# Shaping a minibinder for a bacterial DUF3310 protein

A tyrosine sits amid the binding site of this bacterial DUF3310 domain-containing protein, on a largely helical surface where methionine, isoleucine and several small residues lie alongside charged ones. The binder is a helical miniprotein of 70 residues. All structures and changes in binding described here are computed, and none was measured in the lab.

Target sequence: MLDAINPNHYKSGDMQCIDSIKASMSEEAYRGYLKGSAQKYLWRYEDKHENQSEDLKKAEWFLKKLIEEVNNAGVS

Starting binder: SMREEAYKKMMEAYEAVKKNPNRENWEEFTGAAAVYLIYLDDDEEDIKMMREVVKINLKYKEKVEALEAQ

In the starting model, the binder's second helix lies against target Met25, Ala29 and Tyr33, while its third helix follows the target from Gly13 to Ser24. The loop between these helices reaches target Lys40, Arg44 and Lys58.

## Design 1: E45D and M50L

Together, E45D and M50L in the third helix are expected to help binding. Binder Met50 lies against target Gly13, Asp14, Cys17 and Ile21. Leucine gives up Gly13 and keeps the rest, while binder Ile38 gains packing against target Lys40. Position 45 has no lasting contact as either acid. A branched, less flexible leucine may fit this patch better, but the replacements are not tested separately. Both are carried forward.

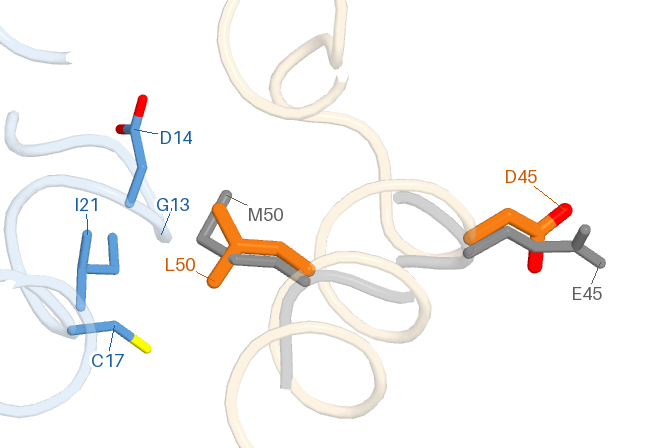
M50L and E45D with target Gly13, Asp14, Cys17 and Ile21, showing old side chains in gray, new ones in orange and target residues in blue. Here and below, any dashes link polar atoms that lie close in one sampled model; the text counts only contacts that most of the models share.

## Design 2: L37Q and L58F

The pair L37Q and L58F is predicted to be very harmful. In the best design so far, binder Leu37 rests on target Tyr33, and binder Leu58 on target Ala23 and Ser24. The variant cannot be placed reliably on the target. Polar glutamine may cover the tyrosine poorly, or phenylalanine may crowd the small residues opposite. Neither is kept.

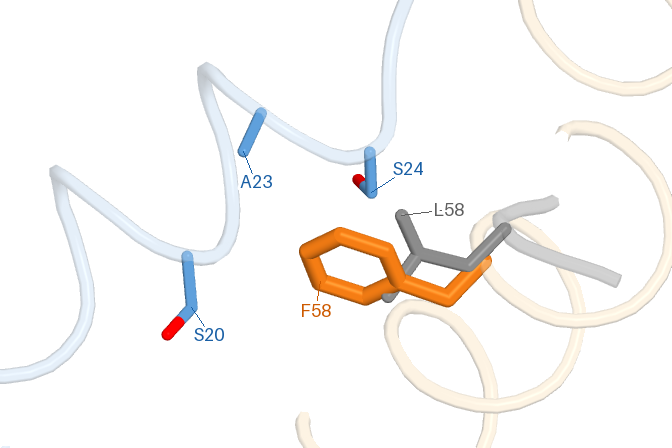
L58F with target Ser20, Ala23 and Ser24.

## Design 3: L37F

L37F, in the second helix, is expected to hurt. The ring retains leucine's contact with target Tyr33 and also reaches Met25. However, binder Leu50 loses target Cys17, and binder Asn57 loses its hydrogen bond to the backbone of target Ser24. Added bulk on one helix may unsettle the other, and Leu37 stays.

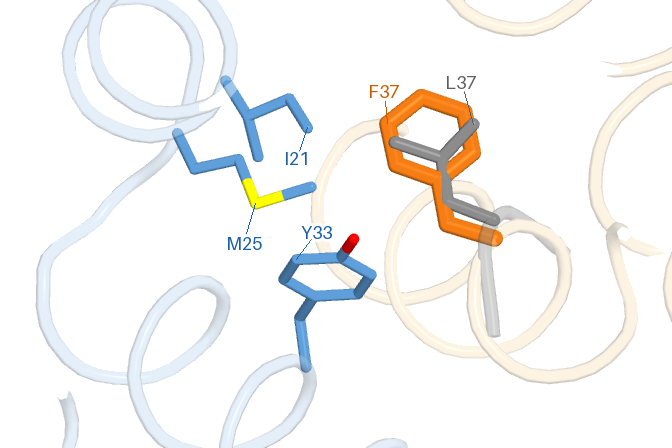
L37F with target Ile21, Met25 and Tyr33.

## Design 4: I38F

At the end of the second helix, I38F is expected to hurt badly. Binder Ile38 nestles against target Tyr33, Gly36 and Lys40, with a backbone hydrogen bond to that lysine. With phenylalanine, no dependable binding arrangement emerges. Glycine lets a neighbouring helix approach closely, which plausibly leaves too little room for a ring. Isoleucine is retained.

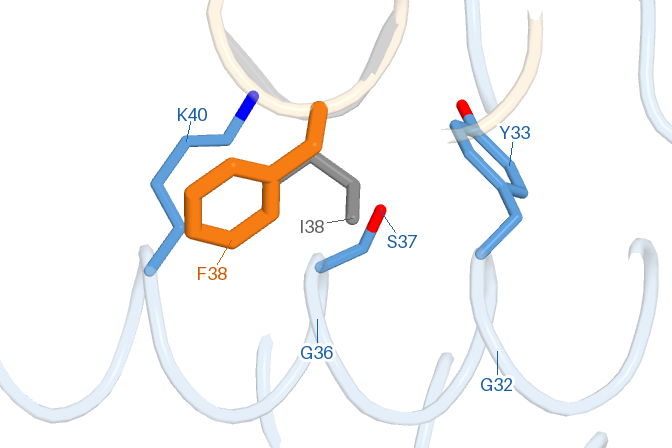
I38F with target Gly32, Tyr33, Gly36, Ser37 and Lys40.

## Design 5: N57D

The third-helix replacement N57D is predicted to be severely harmful. Binder Asn57 touches target Ser24 and hydrogen-bonds to its backbone, whereas the variant's position on the target is uncertain. Aspartate is similar in size, but its side chain cannot donate a hydrogen bond, and its charge would probably be unwelcome near a backbone carbonyl. It is dropped.

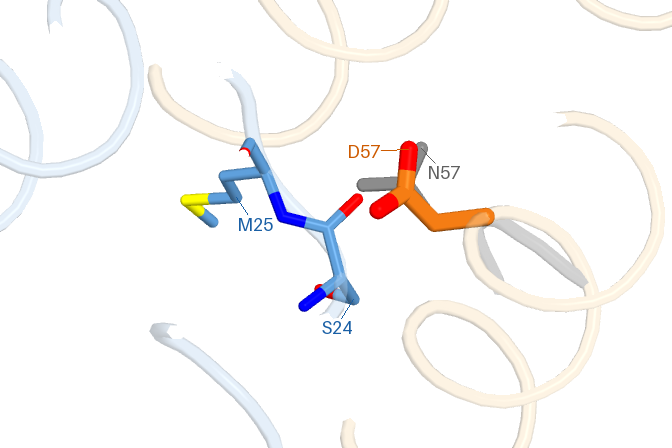
N57D laid onto the earlier design's pose, with target Ser24 and Met25.

## Design 6: L40Y and N57F

Combining L40Y with N57F is expected to hurt greatly. Beforehand, Leu40 in the binder's loop makes a backbone hydrogen bond to target Lys40, and binder Asn57 bonds to target Ser24. The new complex is too uncertain to read contacts from. Phenylalanine, like aspartate, lacks asparagine's donor group, which could explain both results, although the new tyrosine may share the blame. Both replacements are discarded.

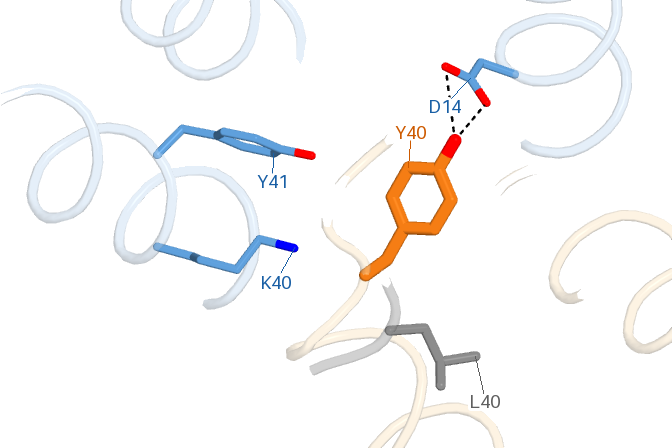
L40Y with target Asp14, Lys40 and Tyr41.

## Design 7: G31L

G31L, in the second helix, is predicted to be helpful. Binder Gly31 only grazes target Ala29, while leucine settles against both Glu28 and Ala29. The side chain probably fills unused space, and leucine also favors a helix more than glycine does. It joins the best design so far.

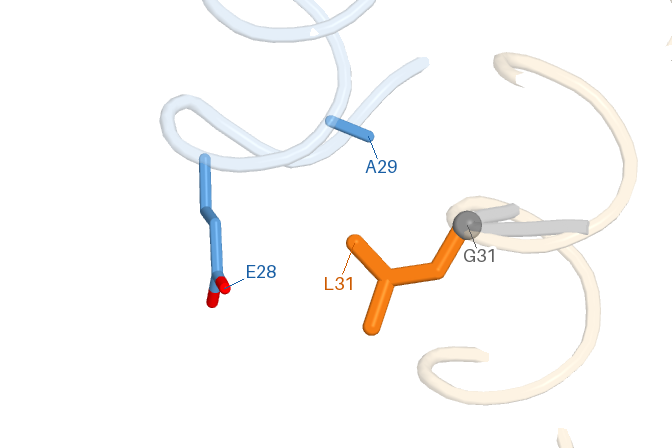
G31L with target Glu28 and Ala29.

## Design 8: F29L

On the same helix, F29L is expected to help. Neither side chain has a consistent contact with the target, but nearby residues gain some. Binder Thr30 now meets target Met25 and hydrogen-bonds to the Ser26 backbone, and binder Ala34 reaches target Tyr33. Binder Asn57 loses its hydrogen bond to target Ser24, so that bond alone is unlikely to explain designs 5 and 6; charge or bulk may matter more there. The smaller Leu29 may let its helix seat more closely, and it is carried forward.

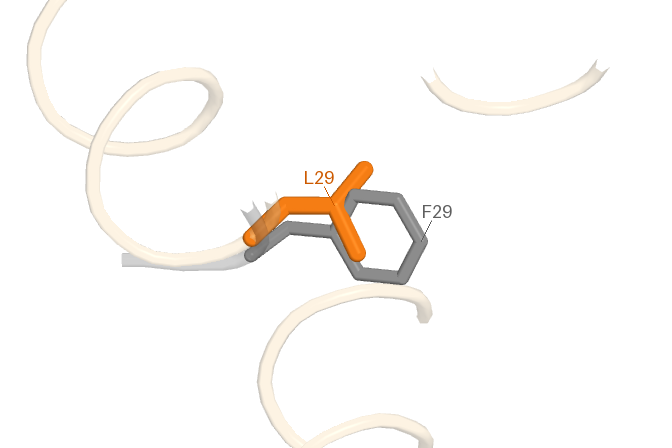
F29L, with no target residue close enough to draw.

## Design 9: E12K and K19A

E12K and K19A together are predicted to be harmless, with no clear gain. Both positions lie in the first helix and stay out of steady contact before and after, which may be why their charges matter little. Neither is adopted.

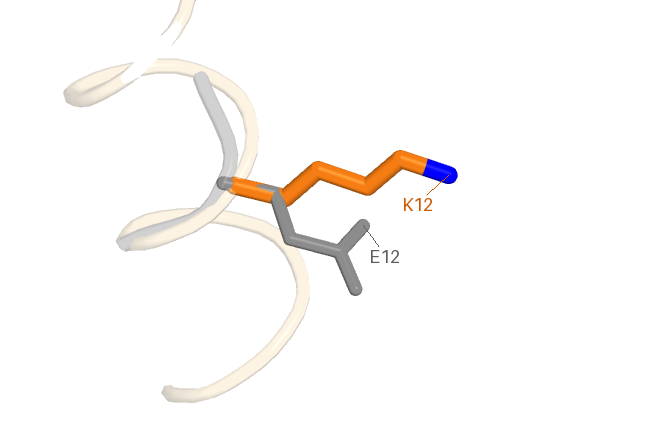
E12K, with no target residue near enough to show.

## Design 10: R3K and L37F

Pairing R3K with L37F is expected to make little difference. Position 3, in the first helix, does not engage the target either way. Binder Phe37 adds target Ile21 and Met25 to leucine's Tyr33 contact, while binder Leu50 again loses target Cys17. The outcome is milder than in design 3, perhaps because binder Leu29 and Leu31 now help accommodate the ring, though R3K also differs. The pair is set aside.

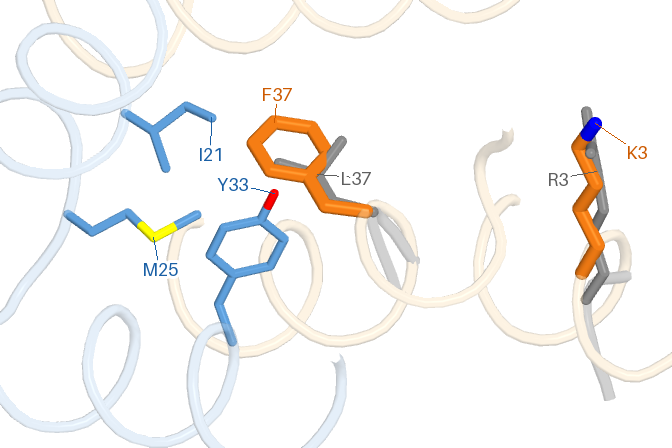
L37F and R3K with target Ile21, Met25 and Tyr33.

## Design 11: A16V

A16V is predicted to be neutral. Neither alanine nor valine holds a target contact from this first-helix position. Binder Glu27 comes to rest against target Ser26 without evident benefit, and Ala16 remains.

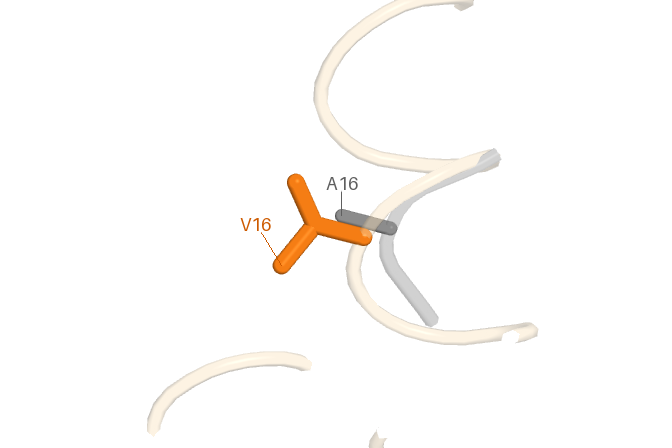
A16V, with no target residue within drawing range.

## Design 12: E12K

On its own, E12K is expected neither to help nor to hurt. As in design 9, the charge reversal falls outside the contact surface. It is not kept.

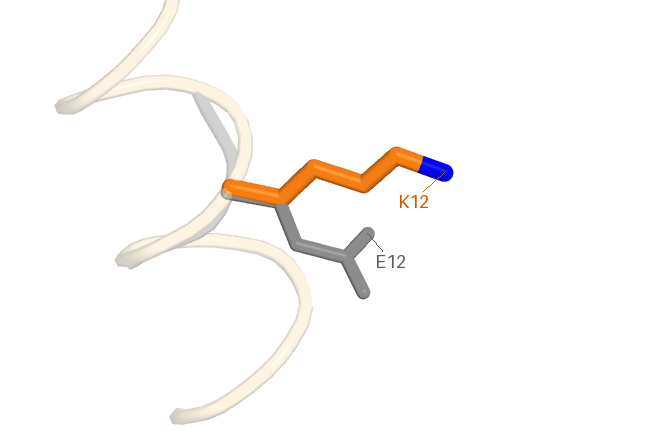
E12K, with no target residue close enough to appear.

## Design 13: R3K

R3K alone is predicted to be harmless but no better. It preserves a positive charge at a position without stable target contacts, which suggests it was not offsetting a cost of phenylalanine in design 10. Arg3 stays.

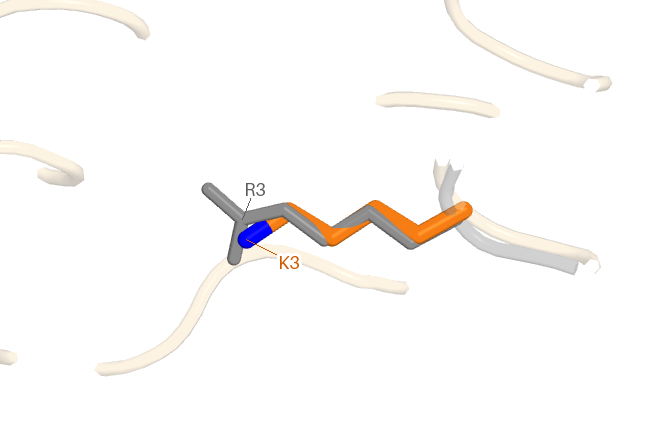
R3K, with no target residue near enough to draw.

## Design 14: K9R

With K9R, predicted binding is essentially unchanged. One basic residue replaces another in the first helix, and neither has a steady partner on the target. The binder keeps Lys9.

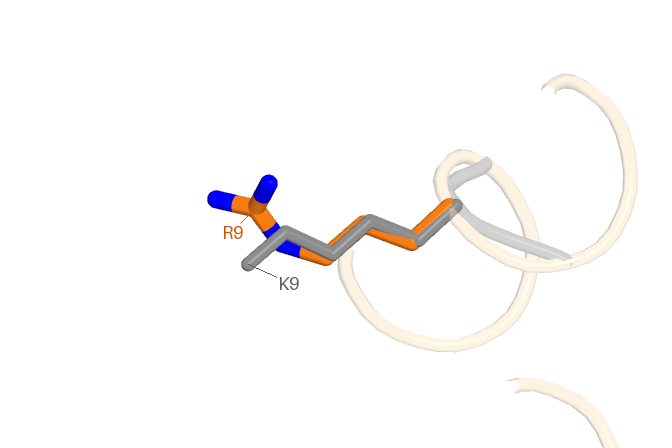
K9R, with no target residue close enough to show.

## Design 15: L37I and I38V

The combination of L37I and I38V is predicted to be neutral overall. Binder Ile37 still meets target Tyr33. Binder Val38 preserves isoleucine's packing and backbone hydrogen bond, and adds target Ser37. The binder shifts, and its Asp41 forms a salt bridge with target Lys40, while its Asp42, Ile47 and Leu50 lose packing against target Ser12, Gly13 and Asp14, respectively. Gains and losses appear to cancel, and neither replacement is retained.

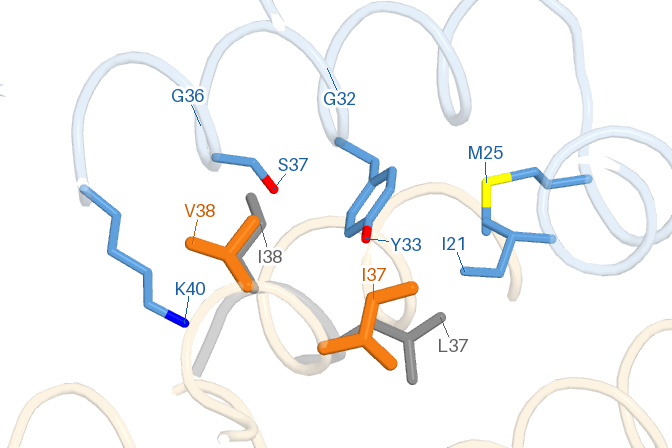
L37I and I38V with target residues including Tyr33, Gly36, Ser37 and Lys40.

## Design 16: I47M

In the third helix, I47M is expected to have little effect. Both side chains lie against target Gly13, and the longer methionine finds no new partner. Ile47 stays.

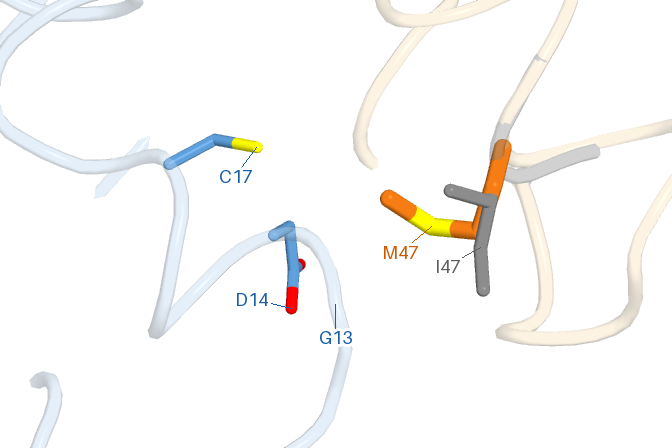
I47M with target Gly13, Asp14 and Cys17.

## The resulting binder

Design 8 is the best overall, carrying F29L, G31L, E45D and M50L. It is predicted to bind far better than the starting binder, with a confidently modelled interface.

Final binder: SMREEAYKKMMEAYEAVKKNPNRENWEELTLAAAVYLIYLDDDEDDIKMLREVVKINLKYKEKVEALEAQ

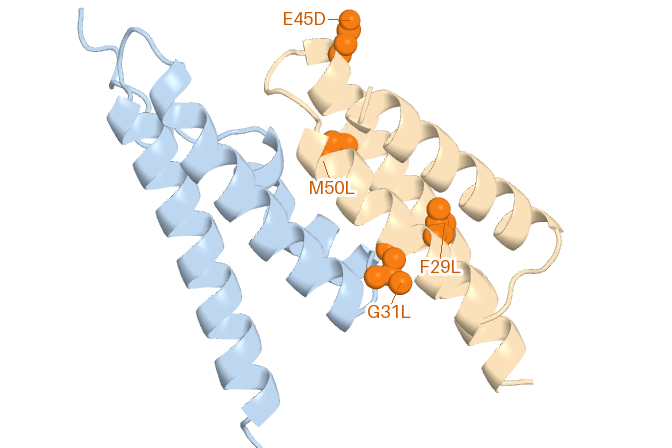
The whole final complex, with the target in pale blue, the binder in pale orange and side chains that differ from the start as orange spheres.

## What this target wants

The predictions favor medium-sized aliphatic side chains on the binder's second and third helices. Binder Leu37 and Ile38 cover target Tyr33, with isoleucine and valine tolerated there as a pair. Leucine at position 31 covers target Glu28 and Ala29, and leucine at 29 seems to help indirectly. Binder Leu50, favored together with Asp45, lies against target Cys17 and Ile21, and binder Val54 and Leu58 continue that strip to target Ser24.

Among polar residues, the models support a small, neutral asparagine at binder position 57. They also show binder Thr30 hydrogen-bonding to target Ser26, binder Lys61 to the backbone of target Ala23, and binder Asp42 pairing with target Lys58, though these positions are untested.

The clearest things to avoid are phenylalanine at 38 and aspartate at 57. The pairs L37Q with L58F and L40Y with N57F are also strongly disfavored, and phenylalanine at 37 is neutral at best. The replacements tried in the first helix offer no predicted gain.